The target was a C-type lectin domain-containing protein from Myida.

Target sequence: MSRHSVLTFLVSLGLASCAGARCPDGFLTHGEKCYHFSHDTETYSGARAICSEDLGNGYLVEIDSMEENNFLAGEAKRLNQYYRIGLNDLAEEGQWVWSHSLRHAEFTKWTPGEPDNWTNDENCAQLRPDGDWNDIPCSQLKNYICETDASQEPRPVG

Starting minibinder sequence: MDEPLERLLRIIEALIERLQRLKIWADRRGLKPLAKFVDFIKDPLNGLEYQVFVEIAFRHQHRSERQRRRVYREYKARQQ

Here is the predicted structure of the unmutated complex.
Amino acid sequence: MSRHSVLTFLVSLGLASCAGARCPDGFLTHGEKCYHFSHDTETYSGARAICSEDLGNGYLVEIDSMEENNFLAGEAKRLNQYYRIGLNDLAEEGQWVWSHSLRHAEFTKWTPGEPDNWTNDENCAQLRPDGDWNDIPCSQLKNYICETDASQEPRPVG
Amino acid sequence: MDEPLERLLRIIEALIERLQRLKIWADRRGLKPLAKFVDFIKDPLNGLEYQVFVEIAFRHQHRSERQRRRVYREYKARQQ
Repeated sequence: MSRHSVLTFLVSLGLASCAGARCPDGFLTHGEKCYHFSHDTETYSGARAICSEDLGNGYLVEIDSMEENNFLAGEAKRLNQYYRIGLNDLAEEGQWVWSHSLRHAEFTKWTPGEPDNWTNDENCAQLRPDGDWNDIPCSQLKNYICETDASQEPRPVG
Repeated sequence: MDEPLERLLRIIEALIERLQRLKIWADRRGLKPLAKFVDFIKDPLNGLEYQVFVEIAFRHQHRSERQRRRVYREYKARQQ
């Protein structure tokens, strides 16, 4: 970054130099989002409550792109772990929506043949270490991923 | 601290870890019935792990479920 002239110009336009994403302790930063990969297991409702009440005022992760999925899957593979995500069809079978935004899922990464509702009560979803998704019972105890938006406050240039 | 309960907790955790490895192995081979069976076994063990931990950590103390969950999460995080 060039010295005084560039900084003065950016301040005149109301821009700080470079905004850094800020995440709560224990969260991983990726893009404009923060992610917490749990070390414990919970049901769907338990995980939602923990994300919102105790972990960054967040929510179960919502995966909207292949790029986002690849980041999360890389961590799941590194940890050899399955993670509950915010996707569910609790309101209407076969209509998969995200738990926080309530949007229908447009991007999906189902394993071929999924969702199959194997036990007739698989209304929730998990991210597998291989990066694909499959449906699971909402009552099943699984590790989970919480998401929250990163702080967008500019950082002072030292 | 009750040594028998602490030993039980370690046994439960070891079983869960071995079942996790089996689940990953089964998924890699496309053995879906086996992977689902493993989950069927792991689920009650995860619940039991929490219950045994709570008994060790809070023996006869009144704590809210939120507080118990918070302490349990911290315990699990320290195992990493």

All structures and binding outcomes described here came from computation rather than experiment.

## Design 1: binder position 72

Carrying phenylalanine in place of Tyr72, the binder was predicted to bind far worse than the starting design, the first running best. The tyrosine, on helix 3, had rested against the target's Asp40, and the variant could not be placed with confidence. The missing hydroxyl may have suited this acidic neighbour, although no hydrogen bond had been modelled.

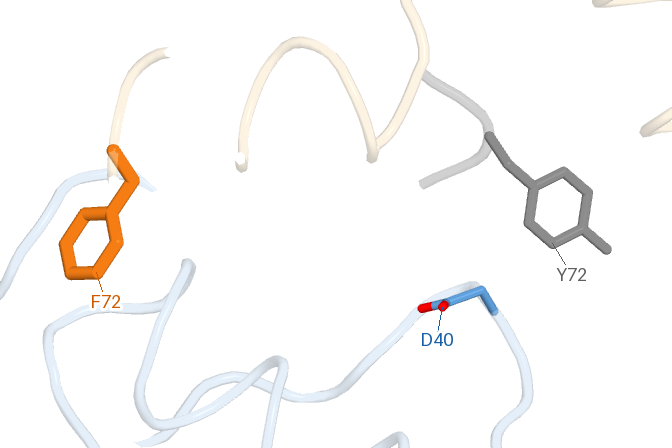
Phenylalanine in place of Tyr72 near the target's Asp40, overlaid on the earlier pose, with the old side chain gray, the new orange and target residues blue. In every panel, a dashed line is a polar contact in that particular model; the text follows the consensus of the predictions, so the two can differ.

## Design 2: binder position 76

As long as arginine stood in place of Lys76, the binder was expected to underperform the running best. This helix 3 arginine kept the lysine's packing against the target's His39 and Asp40 and added a hydrogen bond to the His39 backbone, so the contacts did not explain the decline.

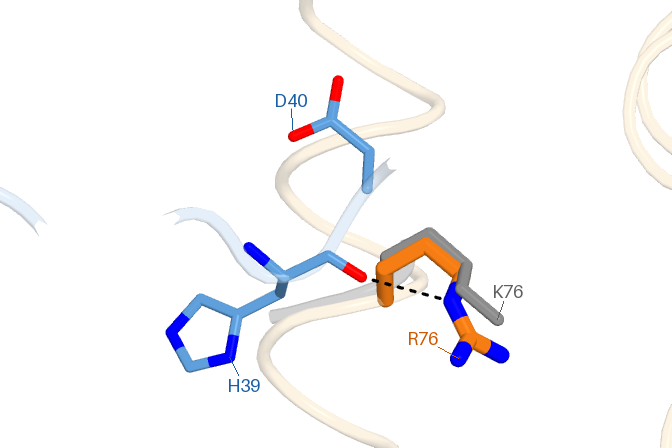
Arginine in place of Lys76, with the target's His39 and Asp40.

## Design 3: binder positions 36 and 69

The variant with glutamate in place of Lys36 and alanine in place of Arg69 was predicted to be much less able to bind, and its position was uncertain. From helix 2, Lys36 had lain against the target's Trp118, paired with Glu122 and hydrogen-bonded to the Asp135 backbone. Arg69, on helix 3, had formed a salt bridge with the target's Glu42. Either the charge reversal or the truncation could have been responsible.

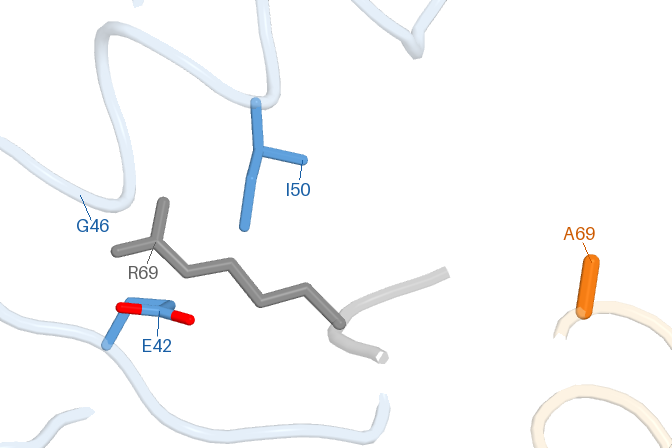
Alanine in place of Arg69, overlaid on the earlier pose, with the target's Glu42, Gly46 and Ile50.

## Design 4: binder position 76

With alanine in place of Lys76, the modelled interface became much weaker, and no reliable binding arrangement emerged. A methyl group probably could not reach the target's His39 and Asp40. Since arginine had also fallen short, the site seemed to depend on lysine's shape as well as any contribution from charge.

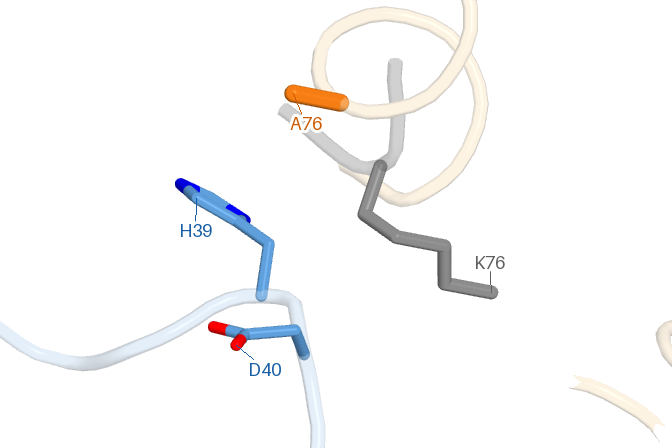
Alanine in place of Lys76, overlaid on the earlier pose, with the target's His39 and Asp40.

## Design 5: binder position 73

Carrying histidine in place of Arg73, the binder was predicted to bind far worse than the running best and had no dependable placement. The arginine had extended from helix 3 across the target's Asp40, Ile50 and Asp54, forming a salt bridge with the last. A shorter, rigid ring may have fitted this surface poorly.

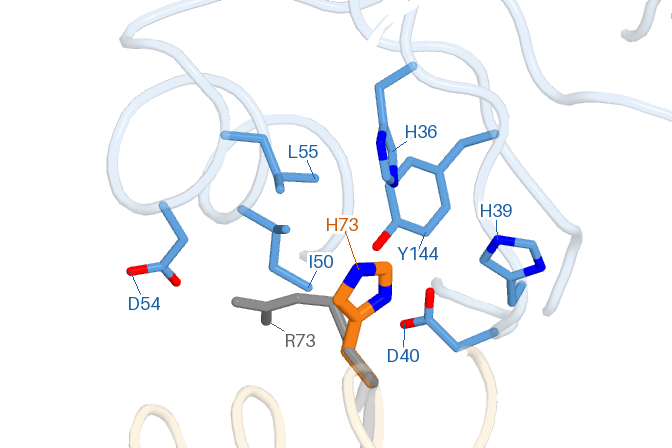
Histidine in place of Arg73, overlaid on the earlier pose, with target residues including Asp40, Ile50 and Asp54.

## Design 6: binder positions 43 and 80

With leucine in place of Asp43 and threonine in place of Gln80, the binder was expected to trail the running best badly, and its orientation was unresolved. Asp43, on helix 2, had touched the target's Gln140 and Leu141 and hydrogen-bonded to the Leu141 backbone, which a leucine side chain cannot do. The binder's terminal Gln80 had met the target's His39. The two effects could not be separated.

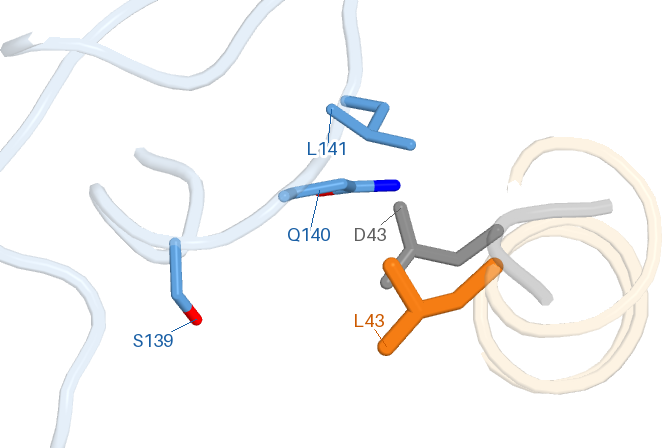
Leucine in place of Asp43, with the target's Ser139, Gln140 and Leu141.

## Design 7: binder positions 46 and 76

The variant with glutamine in place of Asn46 and proline in place of Lys76 was predicted to be far less able to bind, with no trustworthy complex. Asn46, on helix 2, had sat against the target's Thr41 and Leu141. Proline disrupts helices, and losing Lys76 had already been costly, so the glutamine's own effect remained unknown.

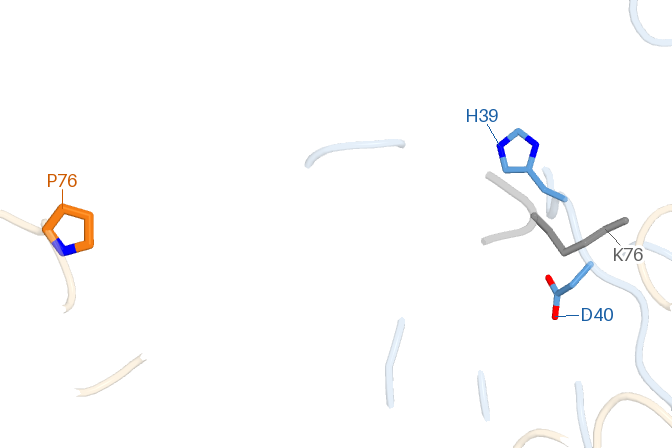
Proline in place of Lys76, overlaid on the earlier pose, with the target's His39 and Asp40.

## Design 8: binder position 43

With glutamate in place of Asp43, the computed interface weakened sharply and the binder's placement became doubtful. Because the charge was unchanged, length was the likely cause: an extra methylene could have spoiled the hydrogen bond to the backbone of the target's Leu141.

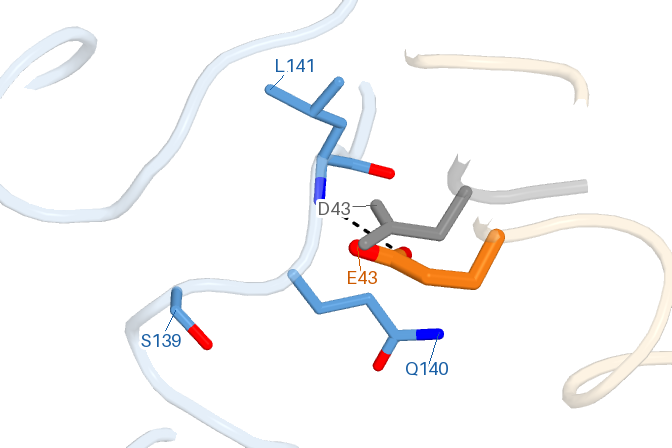
Glutamate in place of Asp43, with the target's Ser139, Gln140 and Leu141.

## Design 9: binder position 20

Carrying asparagine in place of Gln20, the binder was predicted to bind better, and it became the running best. This helix 1 residue kept its hydrogen bond to the backbone of the target's Asn80, but gave up another to Gln81 and its packing on Tyr82. Meanwhile, the binder's Ile24 reached the target's Pro129, and the binder's Asp43 stopped packing against the target's Leu141. The shorter amide may have let the helix settle more favourably.

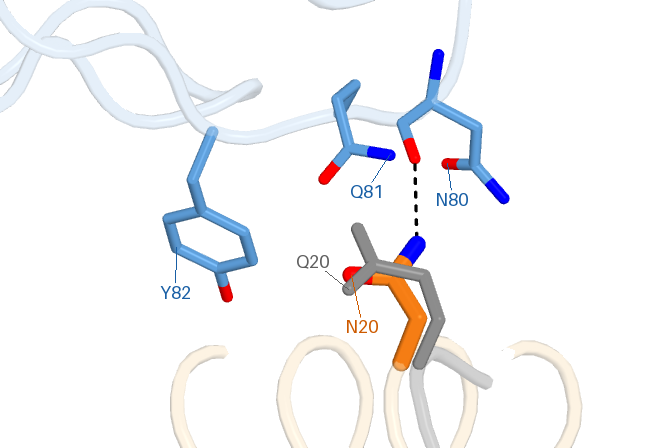
Asparagine in place of Gln20, with the target's Asn80, Gln81 and Tyr82.

## Design 10: binder positions 46 and 69

Given serine in place of Asn46 and tryptophan in place of Arg69, the binder was expected to fall far below the running best, and no convincing complex formed. Tryptophan could not reproduce the salt bridge to the target's Glu42, while serine offered less surface to the target's Thr41 and Leu141. Either change might have mattered.

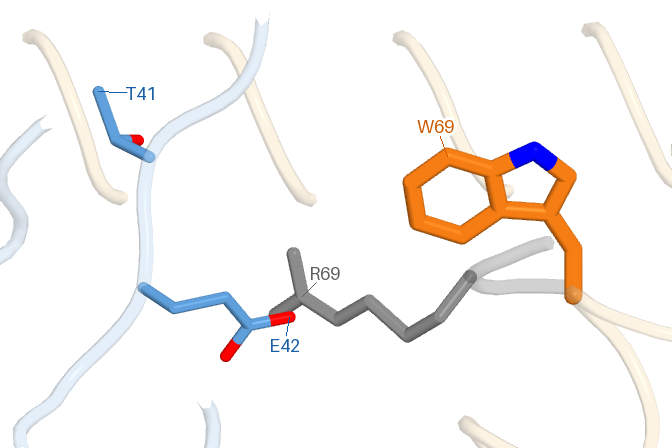
Tryptophan in place of Arg69, overlaid on the earlier pose, with the target's Thr41 and Glu42.

## Design 11: binder positions 23 and 43

The variant with glutamate in place of Lys23 and serine in place of Asp43 was predicted to be better able to bind, and both substitutions joined Asn20 in the running best. On helix 1, Glu23 still packed against the target's Tyr82, gained a backbone hydrogen bond to it, and removed a positive charge from beside the target's Lys142. Ser43 lost contact with the target's Gln140 but preserved the bond to the Leu141 backbone. Relief of repulsion may have helped, although the binder's Lys42 now approached the target's Lys142, and neither substitution was tested alone.

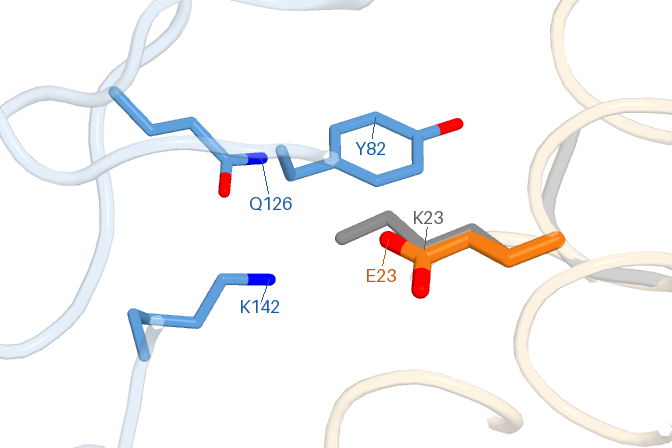
Glutamate in place of Lys23, with the target's Tyr82, Gln126 and Lys142.

## Design 12: binder position 69

With histidine in place of Arg69, the predicted interface became weaker. Histidine still touched the target's Glu42, but a hydrogen bond replaced the salt bridge, and the binder's Lys76 lost its packing on the target's Asp40. A largely neutral ring was probably a poorer partner for the carboxylate.

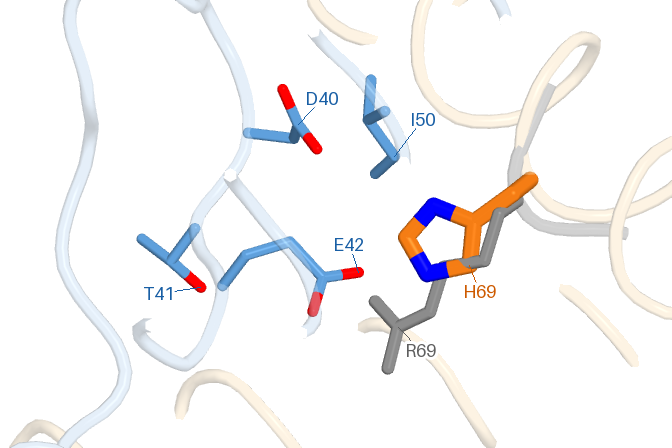
Histidine in place of Arg69, with the target's Asp40, Thr41, Glu42 and Ile50.

## Design 13: binder position 23

Carrying leucine in place of Glu23, the binder was predicted to bind much like the running best, which kept its glutamate. Leucine preserved both the packing and the backbone hydrogen bond with the target's Tyr82, and the binder's Asp27 gained packing against that ring. A negative charge therefore appeared unnecessary here.

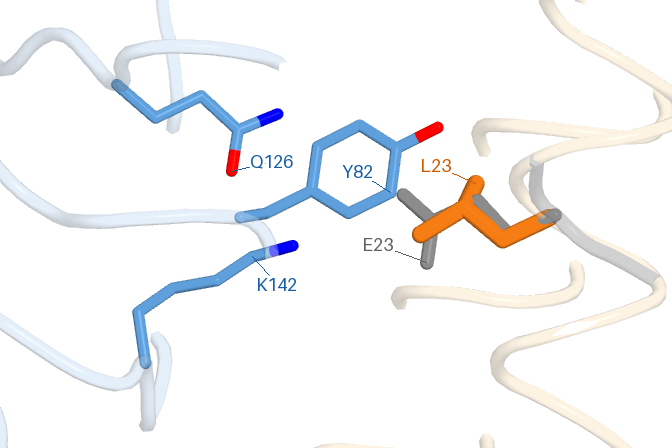
Leucine in place of Glu23, with the target's Tyr82, Gln126 and Lys142.

## Design 14: binder positions 23 and 39

With isoleucine in place of Glu23 and serine in place of Asp39, the binder was expected to underperform by a wide margin, and its location was uncertain. Asp39, on helix 2, had packed against the target's Gln140, shared a backbone hydrogen bond with it and formed a salt bridge with Lys142. Leucine's tolerance at position 23 cast suspicion on the lost salt bridge, but isoleucine's branching near the backbone could also have interfered.

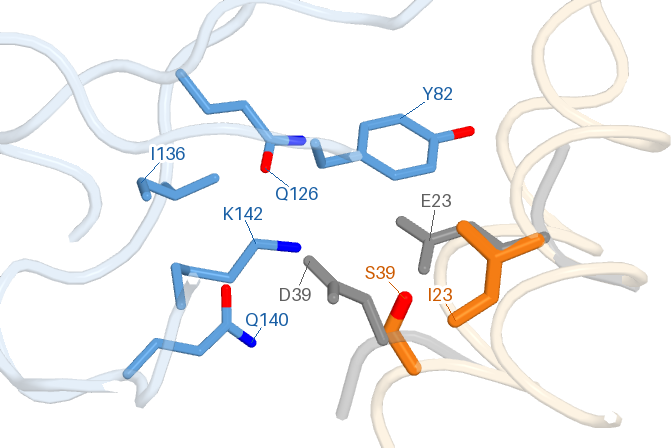
Isoleucine in place of Glu23 and serine in place of Asp39, overlaid on the earlier pose, with target residues including Tyr82, Gln140 and Lys142.

## Design 15: binder positions 27 and 46

The variant with glutamate in place of Asp27 and threonine in place of Asn46 was predicted to be much less able to bind, and could not be positioned reliably. Asp27, on helix 1, had hydrogen-bonded to the target's Tyr82 and leaned on Arg128. A longer acid might have upset that geometry, or threonine might have fitted poorly against the target's Thr41 and Leu141.

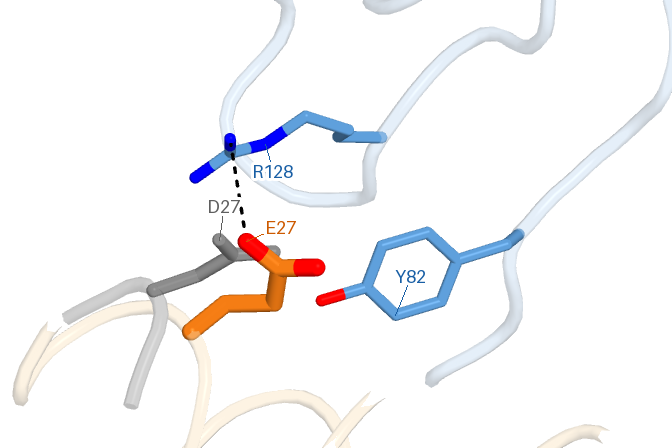
Glutamate in place of Asp27, with the target's Tyr82 and Arg128.

## Design 16: binder position 73

With methionine in place of Arg73, the modelled interface was about as strong as before, and the running best stood. Methionine kept the packing on the target's Asp40 and Ile50 but lost Asp54. Elsewhere, the binder's Asp27 gained a salt bridge to the target's Arg128, and the binder's Arg69 stopped packing on the target's Glu42. Set beside the histidine result, this suggested that flexible reach mattered more than charge.

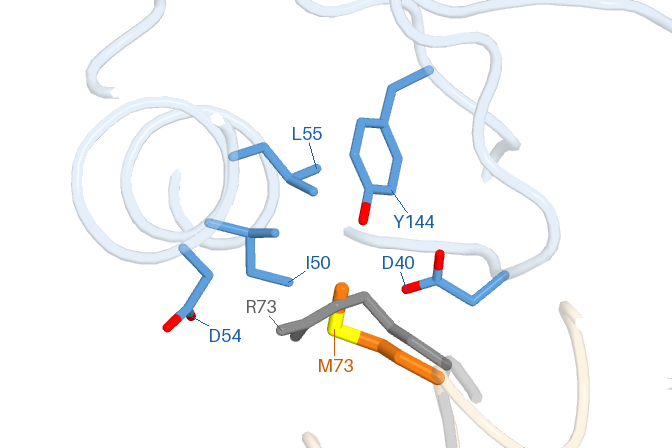
Methionine in place of Arg73, with target residues including Asp40, Ile50 and Asp54.

## The overall best and the target's preferences

Design 11 was the best overall. With Asn20, Glu23 and Ser43, it had a confidently modelled interface and was predicted to bind far better than the starting design.

Final sequence: MDEPLERLLRIIEALIERLNRLEIWADRRGLKPLAKFVDFIKSPLNGLEYQVFVEIAFRHQHRSERQRRRVYREYKARQQ

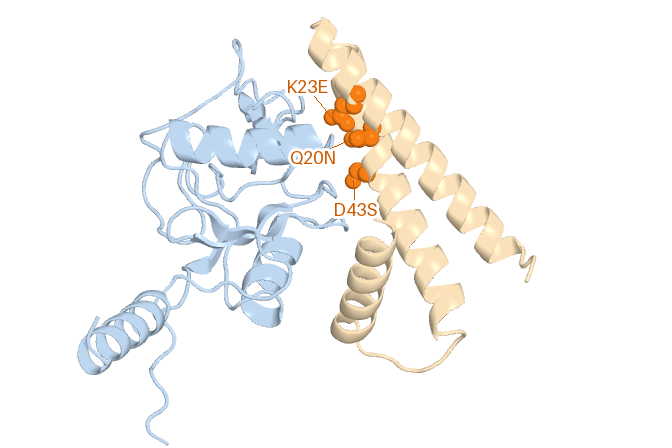
The final complex, with the target pale blue, the binder pale orange and the side chains differing from the start as orange spheres.

On helix 1, the predictions favoured asparagine at position 20, bonded to the backbone of the target's Asn80, and glutamate or leucine at 23, against the target's Tyr82. The binder's Ile24 and Asp27 completed this patch.

On helix 2, they favoured a short polar residue at 43, serine or aspartate, facing the backbone of the target's Leu141. The binder's Lys32 and Lys36 paired with target acids around Trp118, its Asp39 with the target's Lys142, and its Asn46 packed on the target's Thr41 and Leu141. These four appeared worth keeping, though none was changed alone.

On helix 3, they favoured arginine at 69 for the target's Glu42, tyrosine at 72 and lysine at 76 beside the target's Asp40, and a long, flexible arginine or methionine at 73 over the target's Ile50. The clearest substitutions to avoid were glutamate at 43, histidine at 69 or 73, phenylalanine at 72, and alanine or arginine at 76, several of which would ordinarily be considered conservative.